# A minibinder on the surface of YbaK

The starting design was a 91-residue minibinder modelled against bacterial YbaK, a Cys-tRNA(Pro)/Cys-tRNA(Cys) deacylase.

Target: MGAKALGVDEHEVIKTLVMEDERKAPLIILMHGDREVSTKNLARFLGVKTVHPCDPKIAEKYTGYKVGGTSPFGTKKTMPIYMEETIAALPRILINAGSRGLLAEMPPSELIRVLHPISVKVGVSP

Starting design: MTRKEKLKEIFDKAFESTKKMAKIDGYDYSEEEVKENLKQALEFYLKLIEEGMLSEGENDGYTLLELPEDGESPPERYFFTKEDLKEVINQ

Predicted structure:
């Protein structure tokens, strides 16, 4: 919502979502700001029964970041990171810098180099 | 206003926004918890700069975007140096 109103392409703003499977195993999924995650497709890819968003307070415990500031970098708990494959083709991305309203701008190759995410195709239009 | 003063203003706004949103979501973060979060974010951002991960900004700076919390104001792009960030972190 805010990125579209601001003249920034939401497709280049990357959401960091903390998810859990049915066994409470946490993971991170990186997704375009203008797409949603198909939890059914993600669960199928992972070989688990279900995947759902973490409770915000639980996500805070895992990442160390407060509400609205979730970043995949420097999390307190190491979690597997999955990334929508089309993100890699962008010329640059905007991803949360660890606090609400603050974004870091970088080429996706740098994110991939540091985080080594597993590529997935689970994005759907809202 | 200097770049240092503007950076401090941005982080003060992030401080208040974090407290406000936490209360809306039913959380009551202490001022210390919010300050620690902001310091963590600044240190992380500095690490990204030191590792060469951020796109360079104009005039020897680095880009940090502020998204308005109200959805009505346009975003502002700020260009900060490593020295600016270190100074704010060490206050």
């Amino acid at each position: 919502m805010g990125a579209k109103a601001l003249g920034v392409d939401e497709h280049e703003v990357i959401k960091t979502l903390v998810m859990e499977d049915e066994r409470k195993a946490p993971l991170i999924i990186l997704m375009h700001g203008d797409r949603e995650v198909s939890t059914k497709n993600l669960a199928r890819f992972l070989g688990v029964k279900t995947v759902h968003p973490c409770d915000p307070k639980i996500a805070e415990k895992y990442t160390g970041y407060k509400v609205g500031g979730t970043s995949p970098f420097g999390t307190k708990k190491t979690m597997p990171i999955y990334m929508e494959e089309t993100i890699a083709a962008l010329p640059r991305i905007l991803i949360n810098a660890g606090s609400r309203g603050l974004l870091a701008e970088m080429p996706p190759s740098e994110l991939i180099r540091v985080l080594h995410p597993i590529s997935v195709k689970v994005g759907v239009s809202p | 206003m200097t770049r240092k003063e503007k950076l401090k203003e941005i982080f003060d706004k992030a401080f208040e926004s974090t407290k406000k949103m936490a209360k809306i979501d039913g959380y009551d973060y202490s001022e210390e918890e919010v300050k620690e979060n902001l310091k963590q974010a600044l240190e992380f951002y500095l690490k990204l700069i030191e590792e060469g991960m951020l796109s360079e900004g104009e005039n020897d700076g680095y880009t940090l975007l502020e998204l308005p919390e109200d959805g009505e104001s346009p975003p502002e792009r700020y260009f900060f140096t490593k020295e600016d960030l270190k100074e704010v972190i060490n206050q």

The binder's first two helices and their connecting loop lay across the target's K66, F73 and the loop from A97 to G101. Its first strand ran beside the target's L102 to E105, with backbone hydrogen bonds from binder L65 and L67 to target L103 and G101.

All structures and changes in binding described here were computed, not measured. Each trial was compared with the parent, the best design up to that point.

## The helices and flanking loops

Trial 1, Y29W, gave a predicted loss. In the loop between the binder's helices, Y29 had hydrogen-bonded to the target's E60 and rested against K66. Tryptophan is bulkier and lacks the hydroxyl, which may have mattered, but the variant could not be placed reliably on the target.

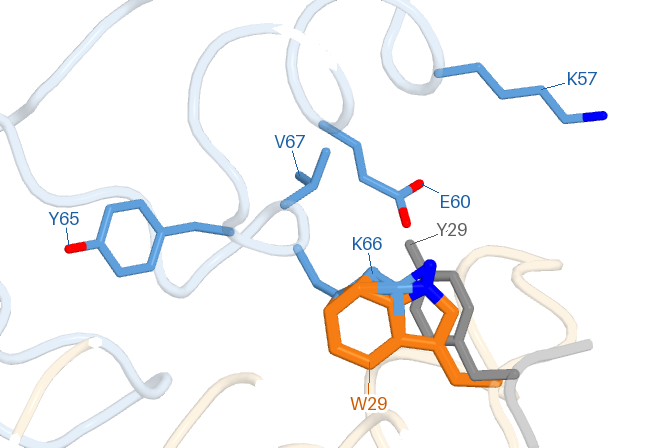
Y29W near the target's E60, K66 and V67, with the old side chain gray, the new one orange and target residues blue. Here and below, any dashes link polar atoms that lie close in one sampled model; the description keeps to bonds found in a majority of the models.

In trial 2, L48M left predicted binding about the same. Both side chains reached from the second helix to the target's F73, suggesting that either could supply the nonpolar contact. The parent kept leucine.

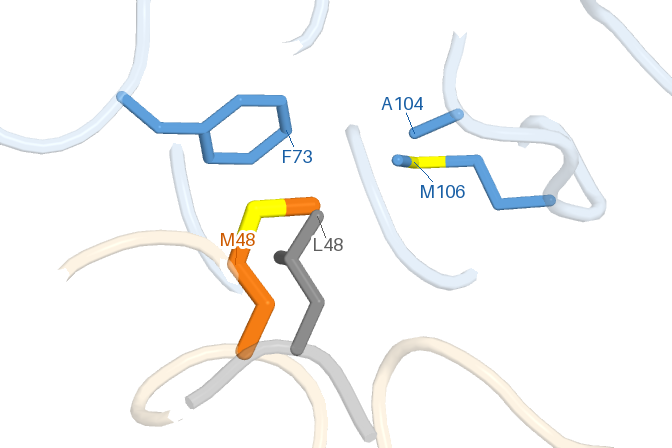
L48M beside the target's F73, A104 and M106.

The predicted effect of S55Y, in trial 3, was negative. S55, in the loop after the second helix, had made no lasting contact with the target. The large ring may have been hard to accommodate, though the variant's position was too uncertain to tell.

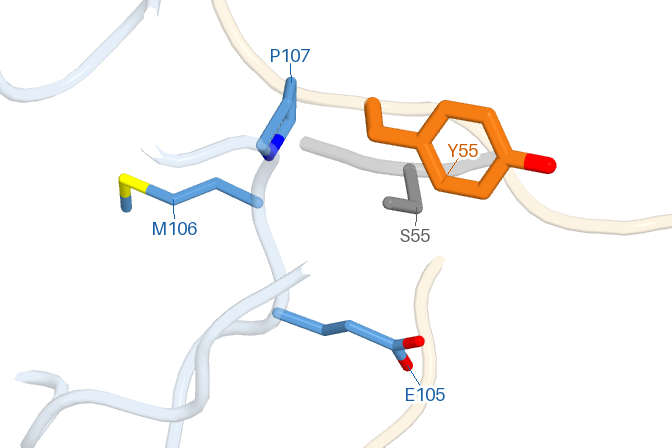
S55Y laid onto the parent's pose, near the target's E105, M106 and P107.

Trial 4 combined Y29F+S55L and produced a predicted loss. Phenylalanine removed the hydroxyl available to the target's E60, while leucine enlarged the loop serine. No dependable arrangement emerged, and neither replacement could be blamed alone.

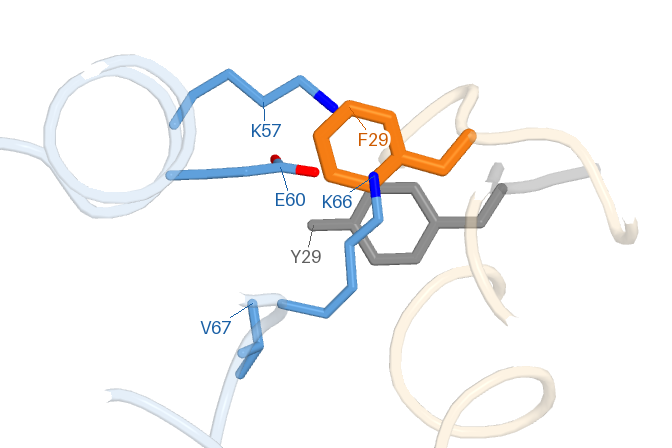
Y29F laid onto the parent's pose, near the target's K57, E60, K66 and V67.

## The first strand and the helical face

For L64N+L67E, trial 5, the predicted effect was negative. The binder's L64 had touched the target's L102, and L67, just past the strand, had touched G101 and L103. Polar side chains plausibly suited this nonpolar patch less well, but there was no trustworthy complex to confirm it.

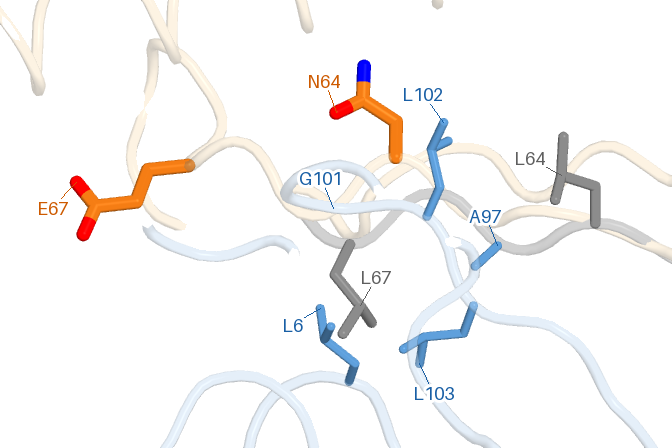
L64N+L67E laid onto the parent's pose, with the target's L6, G101, L102 and L103.

A predicted loss followed T18L+L48E in trial 6. T18, on the first helix, had only grazed the target's K66, S99 and R100, whereas L48 had leaned on F73. A charge beside that ring could have been costly, although the variant's placement was uncertain and the replacements were not separated.

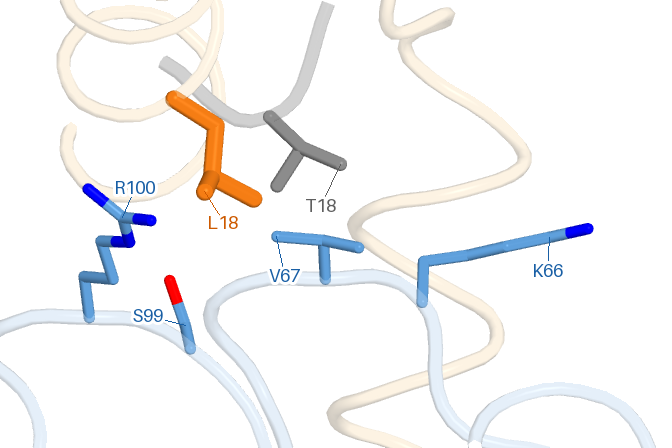
T18L near the target's K66, S99 and R100.

Trial 7, F44L+S55I, brought a predicted gain and became the parent. On the second helix, F44 had contacted the target's F73; leucine reached Y65 and A97 as well. Binder I55 settled against the target's R92, E105, M106 and P107 and formed a backbone hydrogen bond with E105. Its β-branched side chain favors an extended backbone, which might explain the contrast with the tyrosine and leucine variants, but the gain belonged to the pair.

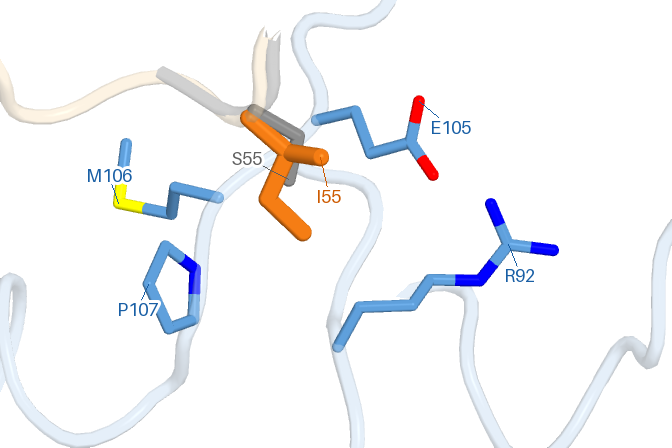
S55I with the target's R92, E105, M106 and P107.

With A14T, trial 8, predicted binding hardly moved. Threonine on the first helix touched the target's L102 just as alanine had. A hydrogen bond appeared between binder N37 and target S99, but the replacement was not kept.

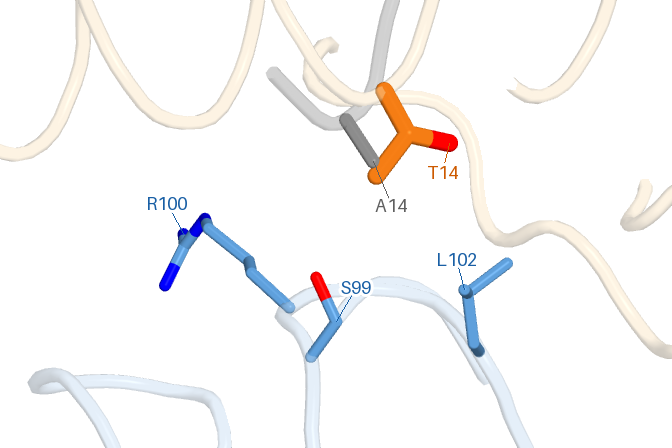
A14T near the target's S99, R100 and L102.

Trial 9, I55V+E66Y, was also neutral in the prediction. Valine, likewise β-branched, preserved the backbone bond to the target's E105 but no longer reached R92 or P107. In the binder's strand, E66 had touched the target's L102, and tyrosine added G101. Opposing effects may have cancelled; the parent stayed unchanged.

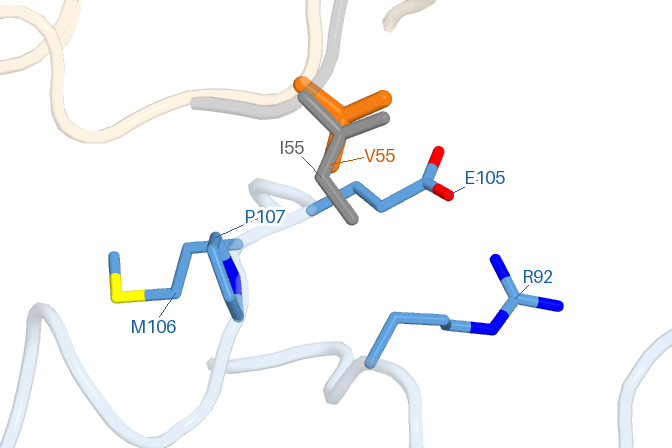
I55V with the target's R92, E105, M106 and P107.

Y45F yielded a predicted gain in trial 10 and was carried forward. This second-helix tyrosine had touched the target's A97 and A104, and phenylalanine retained A104. The contacts did not explain the gain, though removing a hydroxyl from nonpolar surroundings may have helped.

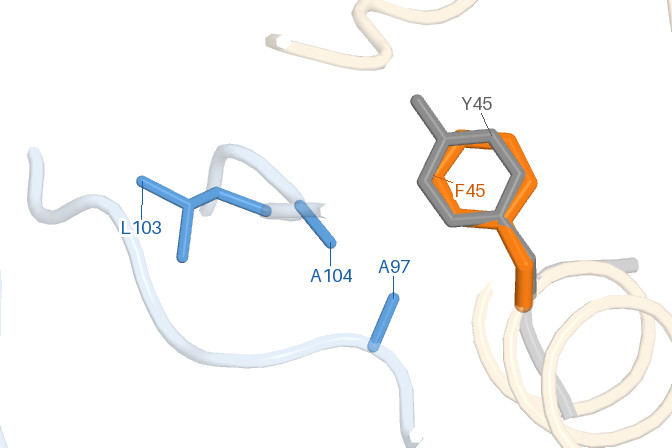
Y45F beside the target's A97, L103 and A104.

In trial 11, E66Y alone had a positive predicted effect and joined the parent. The glutamate now only brushed the target's G101, whereas tyrosine lay against L102, a reasonable partner for an aromatic ring. Elsewhere, binder E33 gained a salt bridge to target K66, while hydrogen bonds to target R100 and E105 disappeared. The difference from trial 9 could reflect the retained I55 or the newly acquired F45.

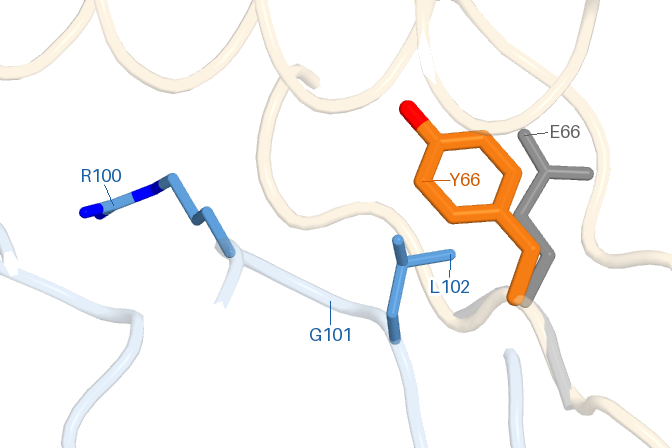
E66Y near the target's R100, G101 and L102.

## Around the target's glycine-containing loops

Trial 12 placed N37W+E51Y on the second helix, with a large predicted loss. N37 had hydrogen-bonded to the target's S99 and the backbone of G98. Tryptophan kept the G98 bond and the contact with K66 but lost the S99 bond, and the salt bridge from binder E33 also vanished. Position 51 remained at the fringe of the target's R113. Bulk at 37 seemed the likelier cause, although it was not tested alone.

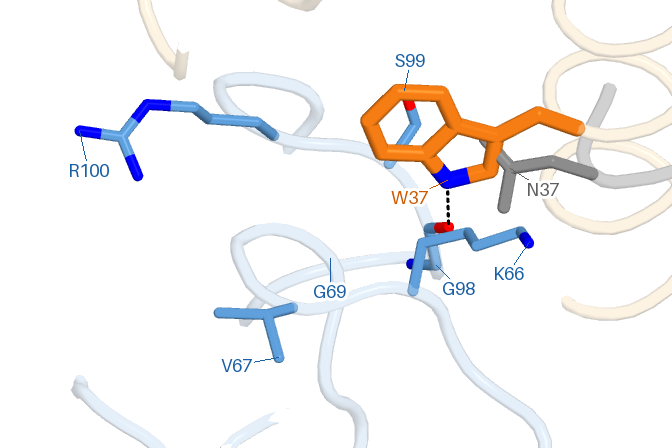
N37W among the target's K66, G98, S99 and R100.

T18D+L67S, trial 13, made little predicted difference and was set aside. Position 18 stayed marginal to the interface. Serine at 67 gave up leucine's nonpolar contacts with the target's A3, L6 and L103, but hydrogen-bonded to the A3 backbone and retained the backbone bond to G101. Leucine was therefore apparently dispensable here, so polarity at 67 need not explain trial 5.

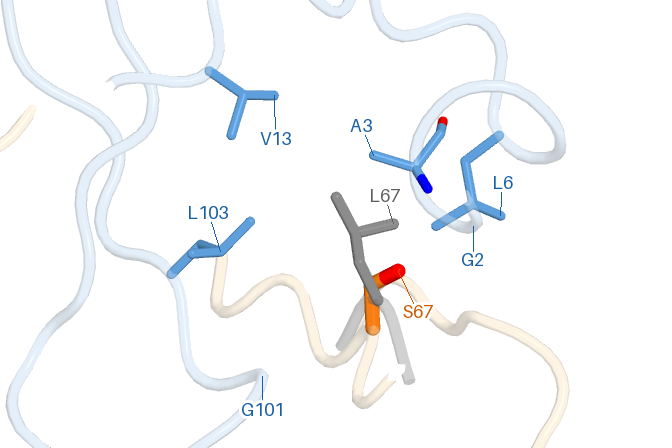
L67S near the target's A3, L6, G101 and L103.

The predicted effect of L44E in trial 14 was strongly negative. Leucine had fitted against the target's Y65 and A97; glutamate touched F73 instead. Neighboring polar links from binder E33, N37 and Q40 were lost too. A site that accepted phenylalanine and leucine probably could not repay the cost of stripping water from a carboxylate.

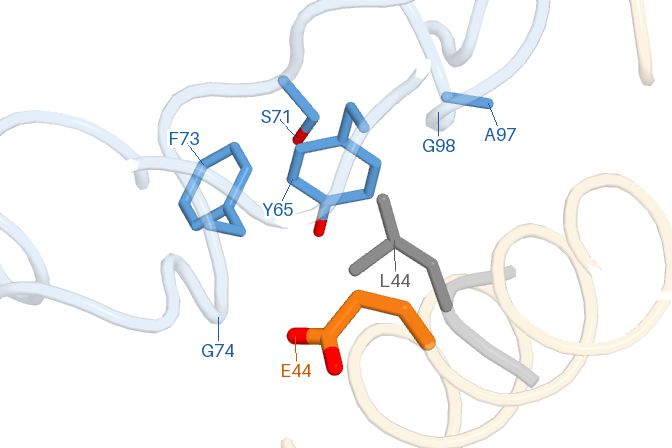
L44E among the target's Y65, F73, A97 and G98.

## The paired strands and the first helix

Trial 15, T63S+L65Y, gave a predicted gain and supplied the next parent. Position 63 scarcely met the target with either side chain. Tyrosine at binder position 65 preserved leucine's contact with the target's L94 and backbone bond to L103, while reaching L6, V8 and E105 and hydrogen-bonding to R92. A ring with a polar tip seemed well suited to this mixed surface, though its contribution was not isolated.

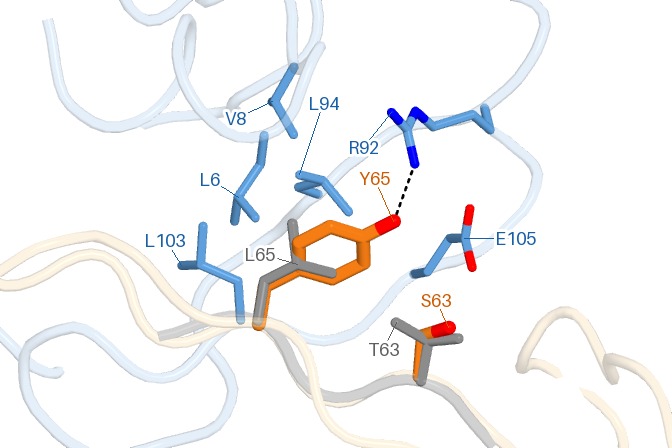
T63S+L65Y with the target's L6, V8, R92, L94, L103 and E105.

For I10V+D25E, both on the first helix, the predicted effect in trial 16 was positive, and both were kept. Valine largely withdrew from the target's L102, while glutamate maintained aspartate's salt bridge to R100. Binder L44 regained contact with target F73. The contacts offered no clear explanation, although glutamate's greater length and helix preference could have contributed.

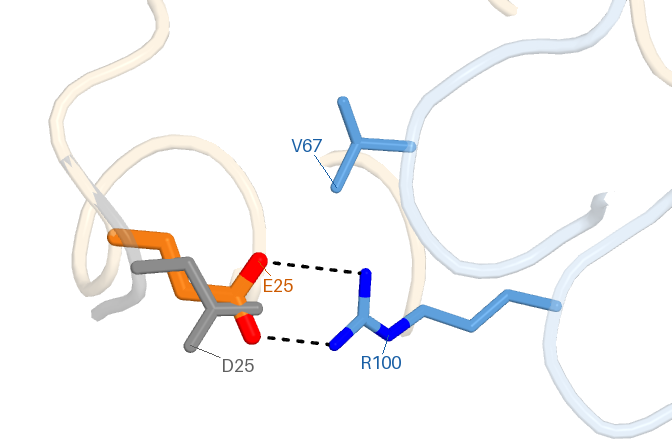
D25E near the target's V67 and R100.

## What the target wants from a binder

The best design came from trial 16. It carried I10V+D25E+F44L+Y45F+S55I+T63S+L65Y+E66Y, with a confidently modelled interface and a large predicted gain over the start.

Final design: MTRKEKLKEVFDKAFESTKKMAKIEGYDYSEEEVKENLKQALELFLKLIEEGMLIEGENDGYSLYYLPEDGESPPERYFFTKEDLKEVINQ

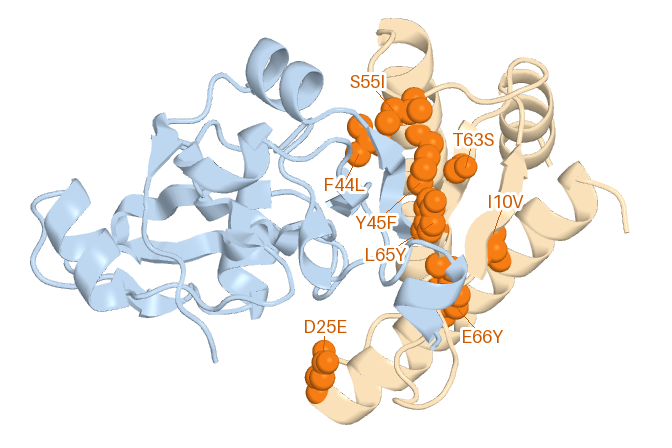
The final complex, with the target pale blue, the binder pale orange and side chains that differ from the start shown as orange spheres.

The predictions favored a nonpolar face on the binder's second helix: leucine at 44, phenylalanine at 45 and leucine or methionine at 48, covering the target's Y65, F73, A97 and A104. They also favored backbone pairing from binder positions 55, 65 and 67 to the target's E105, L103 and G101. The preferred designs had β-branched isoleucine at 55, tyrosine at 65 reaching target R92, and tyrosine at 66 beside L64 on target L102.

Around this core, the favored designs kept binder Y29 for target E60, compact polar N37 for G98 and S99, and acidic residues at 25 and 33 for R100 and K66. The clearest things to avoid, by prediction, were glutamate at 44, tryptophan at 29 and tyrosine at 55. Bulk at 37, charge at 48 and the polar pair N64 and E67 also looked unfavorable, on the weaker evidence of combined replacements.